# Designing a minibinder for an outer-membrane lipoprotein carrier protein

The target is the outer-membrane lipoprotein carrier protein of Dechloromonas aromatica.

Target sequence: GAVDQLHDFLKNTRTLKAEFSQAVISRNGRKPQQSSGTIAISRPGKLRWEIVKPFPQLVVGDGEKIWIHDPELQQVTVRKAGQAIGSSPAALLSGNNDLEKNFTLKDAGEAEGMAWVDATPKAGDSGFEKVRLGFSGGDLRAMELFDSFGQTTQIRFSKIERNPALPAATFKFTPPAGADVVGE

Starting binder sequence: SERVAKINRILDRMEKRFKKNPYARFKVLHLIPKRFIVDRLRKFTPEQRQRLRRILRELADISEDERARNEAYIAAAEQ

Predicted starting complex, target first:
Amino acid sequence: GAVDQLHDFLKNTRTLKAEFSQAVISRNGRKPQQSSGTIAISRPGKLRWEIVKPFPQLVVGDGEKIWIHDPELQQVTVRKAGQAIGSSPAALLSGNNDLEKNFTLKDAGEAEGMAWVDATPKAGDSGFEKVRLGFSGGDLRAMELFDSFGQTTQIRFSKIERNPALPAATFKFTPPAGADVVGE
Amino acid sequence: SERVAKINRILDRMEKRFKKNPYARFKVLHLIPKRFIVDRLRKFTPEQRQRLRRILRELADISEDERARNEAYIAAAEQ
Repeated sequence: GAVDQLHDFLKNTRTLKAEFSQAVISRNGRKPQQSSGTIAISRPGKLRWEIVKPFPQLVVGDGEKIWIHDPELQQVTVRKAGQAIGSSPAALLSGNNDLEKNFTLKDAGEAEGMAWVDATPKAGDSGFEKVRLGFSGGDLRAMELFDSFGQTTQIRFSKIERNPALPAATFKFTPPAGADVVGE
Repeated sequence: SERVAKINRILDRMEKRFKKNPYARFKVLHLIPKRFIVDRLRKFTPEQRQRLRRILRELADISEDERARNEAYIAAAEQ
């Protein structure tokens, strides 16, 4: 089932590169907020998640720190990685292989040509009620995030490359000139 | 202080951005955990958090659940 596909994916995927689309859907029927960009992962602990449209935003995990850059605000936020991403969806993608320390995993059936797994965070203050991960052909094709305020984020991955060679610079971040850096 | 000045500049830019781009959002990525956002807000002074509430209240086209989430995060930083 999908729990097995998630475990196999994490065991056998050291690096990942993909494009994504994202729709944020609110319970009250307002127009979904759409965005798109790219993701790169190098396990353990390295992540580049970049929203390109509609507004640029960047998250880089370099293995030691998580950097968040909002160019329009000229703001960089920095935190130590271990404290920042615990039971978050980012830990599912880039973290260690101890998923079941932080999440309860359950097969959630088949839909949209994918096998789904539900990952429920064990920590009550994570900000998420559930993460759903959709697999097809051994690839992670979709992710859905359900928050405690009724908002759902639907993510679809495309142009998936498993275990590509990635330049080390992919996971490095240097705050640009003029940016205000806030953090630890 | 230097931190106060930095956060004031960020709030100034946020207010300007929201006047021009009402779809701008406080939360950068939905993958980032609540604790990260709350810890960042704890570095604001009480006056800066109150200012942030006013800026976020003026956002156009945000849902009631997003407004509730923004307030819950700010309130958590005050505990």

All structures and outcomes here come from computational prediction, not from laboratory measurement.

1. In the binder's first helix, Ile10 rests against target Gln75 and Asp180, while its loop residue Tyr23 grazes target Phe55. What does p.Ile10Leu/p.Tyr23Asp do? Result: Predicted affinity increases over the start, and both mutations are kept. Leu10 touches target Leu73 and Gln75, and Asp23 brushes target Gln33. Contact between the two leucines may help, but neither mutation can be credited alone.

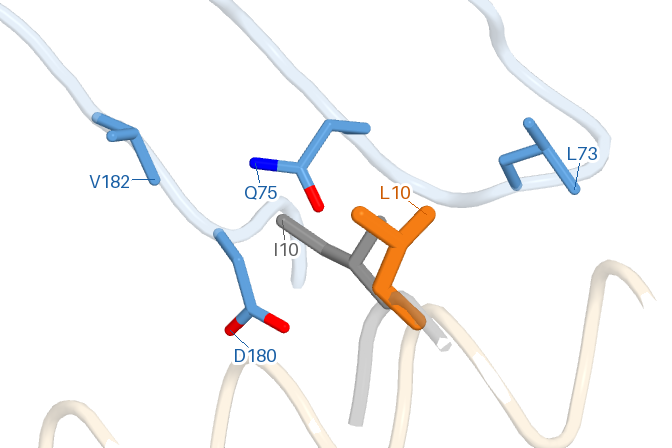
The p.Ile10Leu site, with the old side chain gray, the new one orange, and target Leu73, Gln75, Asp180 and Val182 blue. These views use one predicted model apiece and draw its polar contacts as dashes; a bond that most other predictions lack is treated as absent in the text.

2. Binder loop residue Ile32 leans on target Ile68. What happens when p.Ile32Val trims it? Result: Computed binding goes up, and Val32 is carried forward. It still meets target Ile68, while binder Pro33 gains contact with target Ala84 and Ser88. The smaller side chain may let the loop settle more comfortably.

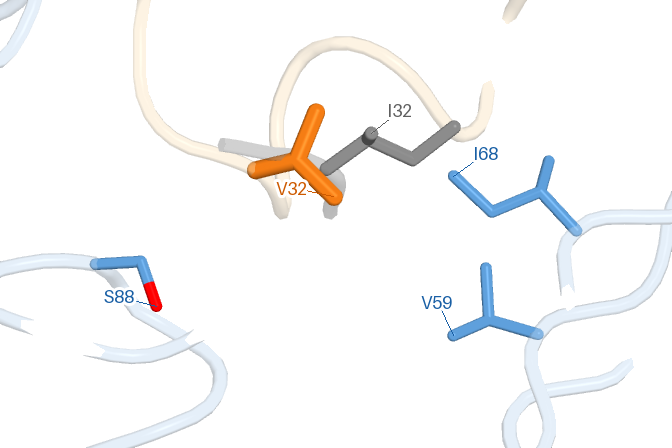
Mutation p.Ile32Val beside target Val59, Ile68 and Ser88.

3. In the same loop, His30 touches target Val24 and Leu31 touches target Trp49. How does p.His30Ser/p.Leu31Trp fare? Result: This variant is a poorer predicted binder than the best design so far. Trp31 reaches target Gln22, Trp49, Pro89 and Leu145, among others, but the binder shifts and its Lys34 leaves target Ser126 and Gly127. The bulky ring may displace the loop, though Ser30 could also be responsible.

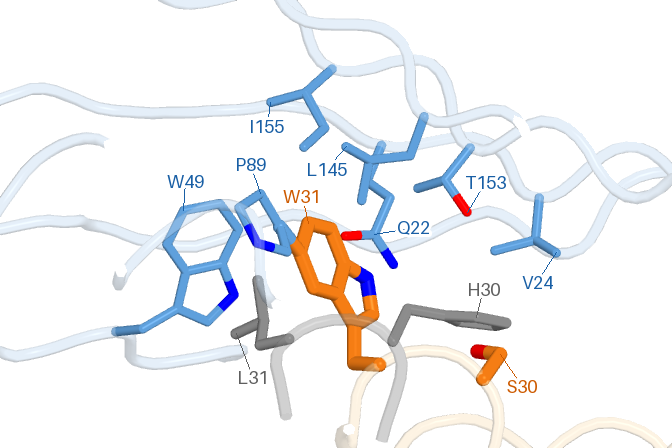
Mutations p.His30Ser/p.Leu31Trp near target Gln22, Val24 and Trp49, with the old binder overlaid on the new pose.

4. Phe36, in the binder's second helix, lies against target Ile68, Thr77, Arg79 and Ala84. Does making it polar with p.Phe36Gln matter? Result: Predicted binding is essentially unchanged, and Phe36 stays. Gln36 touches only target Arg79, so either the ring contributes little or new hydrogen bonds from the binder loop to target Gln33 compensate.

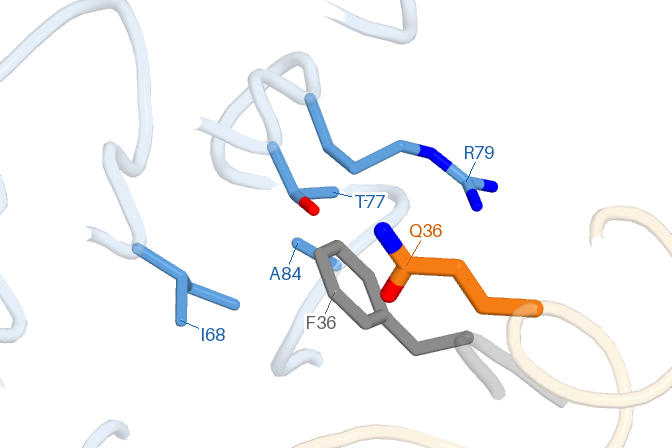
Mutation p.Phe36Gln with target Ile68, Thr77, Arg79 and Ala84.

5. Binder Pro33 ends the loop, against target Ala84 and Ser88. What follows from p.Pro33Ser? Result: Computed binding holds about level, and the mutation is not kept. The binder shifts and Ser33 only skims target Ala84, suggesting that proline's rigid ring is not essential here.

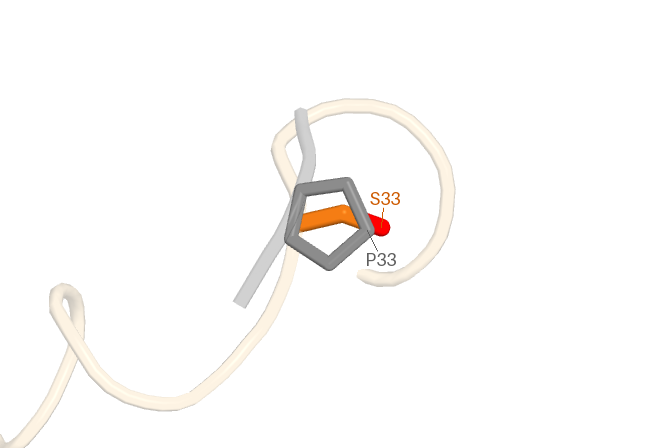
The p.Pro33Ser site, with the old binder overlaid on the new pose.

6. Binder loop residue Phe26 makes only glancing contact with target Gln57 and Asp70. What if p.Phe26Glu puts a charge there? Result: Predicted affinity decreases, so Phe26 remains. Glu26 finds no lasting partner, and binder Arg17 loses its salt bridge to target Glu72. A carboxylate may be unwelcome near the acidic target Asp70.

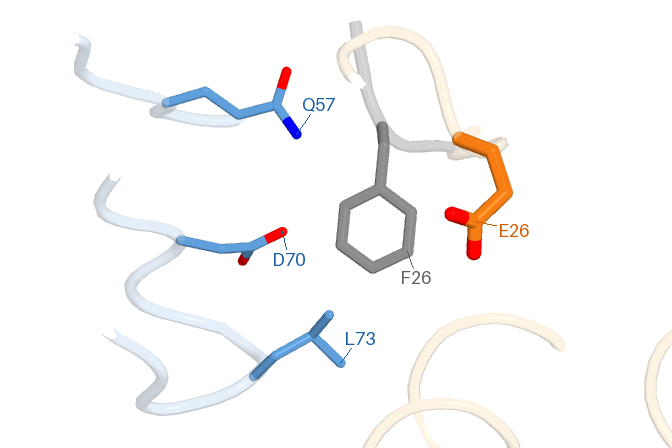
Mutation p.Phe26Glu near target Gln57, Asp70 and Leu73.

7. Asp61, in a later binder loop, forms a salt bridge with target Arg30. What does p.Asp61Tyr change? Result: Predicted affinity is about the same, and Asp61 is retained. Tyr61 lies against target Arg30 and hydrogen-bonds to it through the backbone, while binder Asp23 takes up a salt bridge with that arginine, perhaps offsetting the loss.

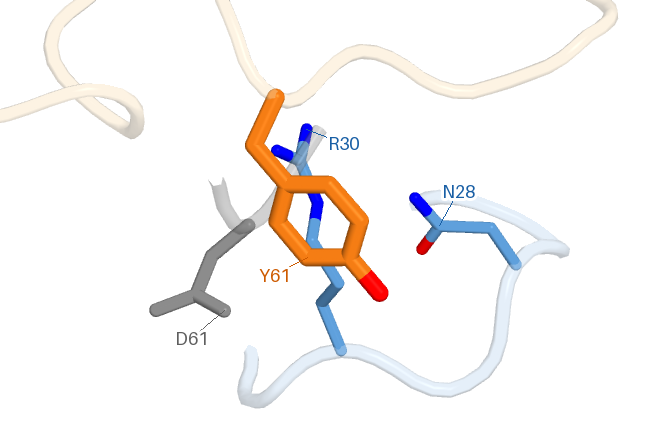
Mutation p.Asp61Tyr beside target Asn28 and Arg30.

8. Binder loop residue Lys27 lightly brushes target Gln22, Gln33, Ser35, Ile51 and Gln57. How does p.Lys27His compare? Result: It is a far better predicted binder and becomes the best design so far. His27 hydrogen-bonds to target Ser35 and nestles against target Ile51 and Pro54, while its backbone bonds to target Gln22 and Gln57. A compact, polar ring probably suits this partly polar, partly hydrophobic patch better than a long, charged chain.

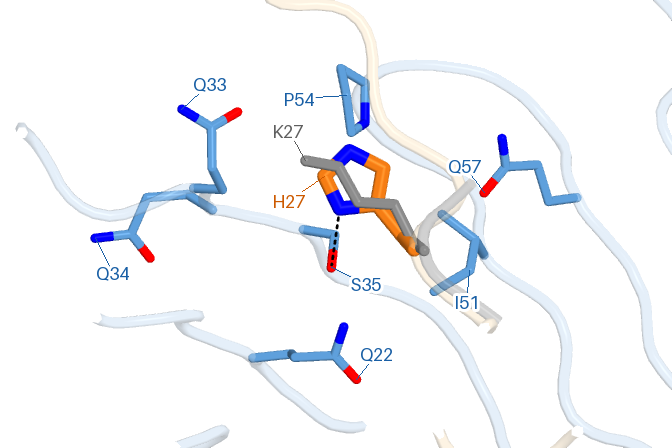
Mutation p.Lys27His among target Gln22, Ser35, Ile51, Pro54 and Gln57.

9. Lys34 opens the binder's second helix, just within reach of target Asp125, Ser126 and Gly127. What comes of p.Lys34Arg, which preserves the charge? Result: Computed binding goes down sharply, and Lys34 stays. Arg34 gains a backbone hydrogen bond with target Ser126, while binder Asp23 loses its bond to target Gln33. These modest changes do not explain so large a drop.

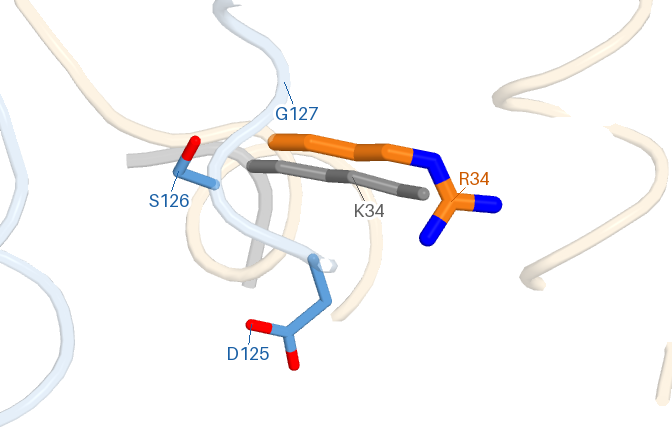
Mutation p.Lys34Arg alongside target Asp125, Ser126 and Gly127.

10. In the binder's loops, Asp23 hydrogen-bonds to target Gln33 and Asp61 pairs with target Arg30. What is the effect of p.Asp23Ser/p.Asp61Trp? Result: Predicted binding is reduced, so both aspartates remain. Ser23 has no stable contact, and Trp61 rests on target Arg30 without a salt bridge. Unlike variant 7, this one leaves neither acid available to that arginine, a plausible but unisolated cause.

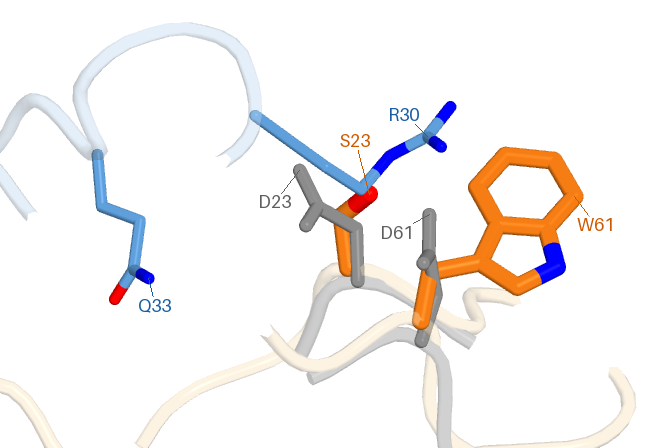
Mutations p.Asp23Ser/p.Asp61Trp with target Arg30 and Gln33.

11. Lys6, in the binder's first helix, touches target Asp180 and bonds to the backbone of target Val181; binder His27 sits against target Ser35, Ile51 and Pro54. Where does p.Lys6Arg/p.His27Gly lead? Result: Predicted affinity decreases, and neither mutation is kept. Arg6 loses the bond to target Val181, and Gly27 retains only the backbone hydrogen bonds. The missing ring probably matters, although either mutation could contribute.

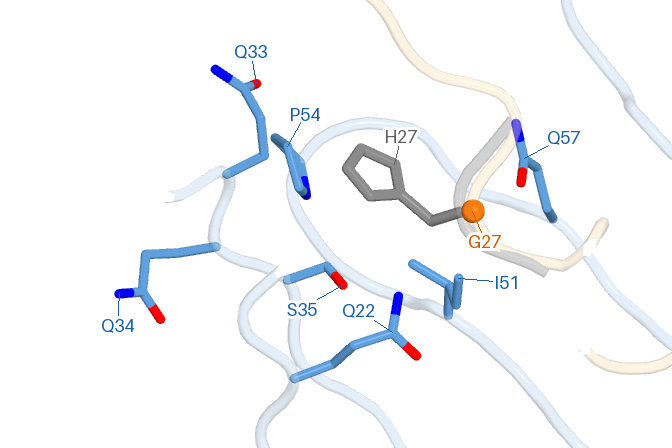
The p.His27Gly site with target Gln22, Ser35, Ile51, Pro54 and Gln57.

12. Binder Phe26 now touches target Ile68, and its neighbor His27 meets target Ser35, Ile51 and Pro54. What about p.Phe26Leu/p.His27Lys? Result: The variant is a much poorer predicted binder and is set aside. Leu26 contacts target Gln57 and Asp70; Lys27 keeps the backbone bonds but trades histidine's other partners for target Gln33. Variant 8 points to the loss of histidine as a cause, though Leu26 may add to it.

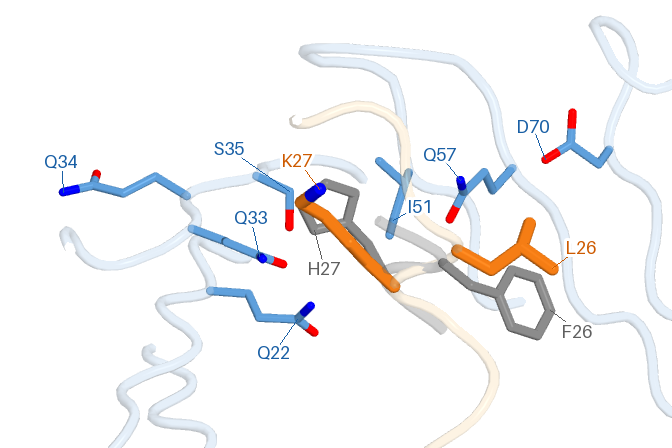
Mutations p.Phe26Leu/p.His27Lys near target Gln33, Ser35, Ile51, Gln57 and Asp70.

13. Binder loop residue Leu31 sits among target Trp49, Val59 and Ala90. How does the design respond to p.Leu31Arg? Result: Predicted binding is greatly reduced, so Leu31 stays. Arg31 instead contacts target Ser87, Gly127, Asp147 and Phe149. Its charge is probably ill suited to the hydrophobic patch that leucine occupies.

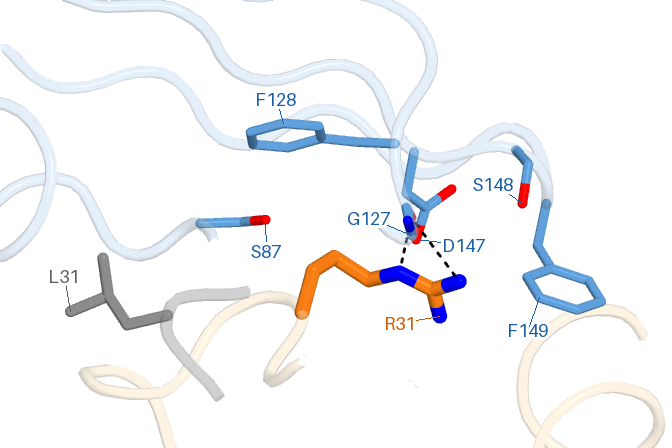
Mutation p.Leu31Arg near target Ser87, Gly127, Asp147 and Phe149, with the old binder overlaid on the new pose.

14. Binder loop residue Asn21 grazes target Phe55, and binder Phe36 now leans on target Arg79. What does p.Asn21Val/p.Phe36Tyr bring? Result: Predicted affinity decreases steeply, and the pair is dropped. Val21 settles against target Phe55, and Tyr36 adds hydrogen bonds to the backbone of target Gln83 and Ala84. These added contacts do not account for the decline, and neither mutation is tested alone.

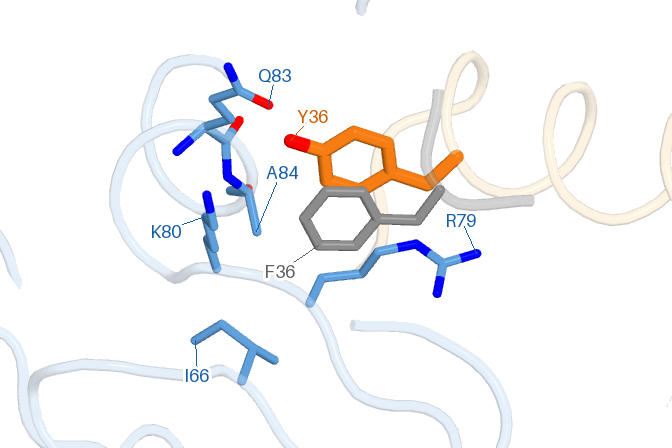
The p.Phe36Tyr site with target Arg79, Gln83 and Ala84.

15. Binder loop residue His30 now hydrogen-bonds to target Gln22 and touches target Trp49 and Leu145. What if p.His30Phe substitutes a nonpolar ring? Result: Computed binding goes down, leaving His30 in place. Phe30 meets target Trp49, Met143, Thr153 and Ile155 but loses the hydrogen bond, which may be worth more than the extra hydrophobic contact.

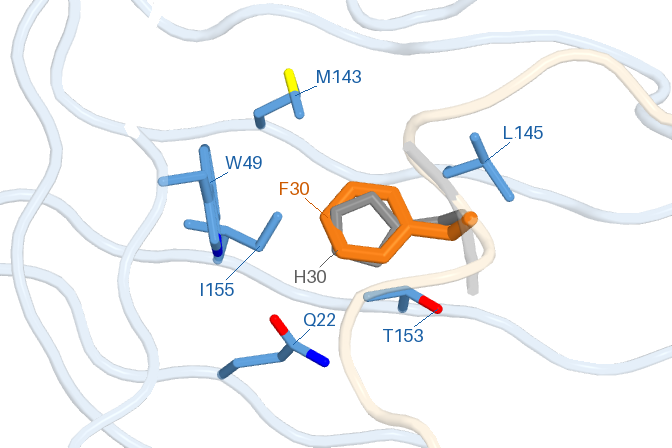
Mutation p.His30Phe among target Gln22, Trp49, Met143, Leu145, Thr153 and Ile155.

16. Asp65, in the binder's fourth helix, forms a salt bridge with target Arg27 and touches target Phe149. Does neutralizing it with p.Asp65Asn make a difference? Result: Predicted binding is reduced, and Asp65 stays. Asn65 touches target Phe149 and Gln151 and bonds to the backbone of target Arg27 and Phe149, which apparently does not replace the charge pairing.

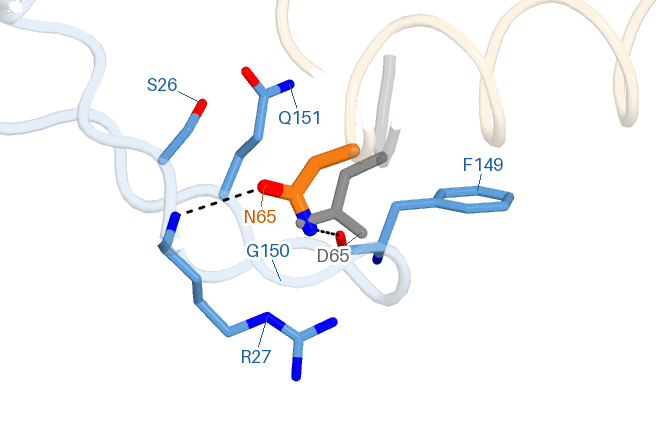
Mutation p.Asp65Asn beside target Arg27, Phe149 and Gln151.

The best design overall is variant 8, which carries p.Ile10Leu/p.Tyr23Asp/p.Lys27His/p.Ile32Val. It is a far better predicted binder than the start, with a confidently modelled interface.

Final sequence: SERVAKINRLLDRMEKRFKKNPDARFHVLHLVPKRFIVDRLRKFTPEQRQRLRRILRELADISEDERARNEAYIAAAEQ

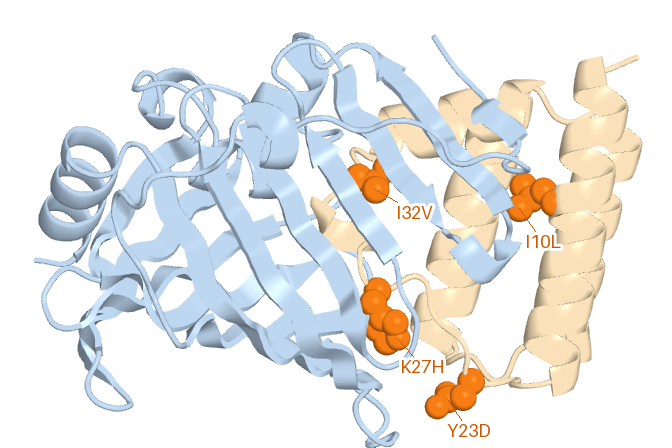
The final complex, with the target pale blue, the binder pale orange and the side chains that differ from the start as orange spheres.

The predictions favor a closely fitted binder loop against the target's strands. The clearest preference is histidine at binder position 27, combining a hydrogen bond to target Ser35 with contact against target Ile51 and Pro54. Further along the binder, they favor a hydrogen-bonding ring at 30, leucine at 31 against target Trp49, and the smaller valine at 32 against target Ile68. Phenylalanine is preferred to an acid at 26.

On the flanks, the predictions favor an acid at binder position 65 for target Arg27, and possibly one at 23 or 61 for target Arg30. The modelled interface also has binder Leu10, Arg13, Met14 and Arg17 around target Leu73, those arginines paired with target acids, and the fourth helix against target Phe149, though most of these positions are untested.

Binder positions 33 and 36 tolerate serine and glutamine, respectively. The changes to avoid most are lysine at 27, arginine at 31 or 34, and Val21 combined with Tyr36. On this target, additional contacts alone do not ensure higher predicted affinity.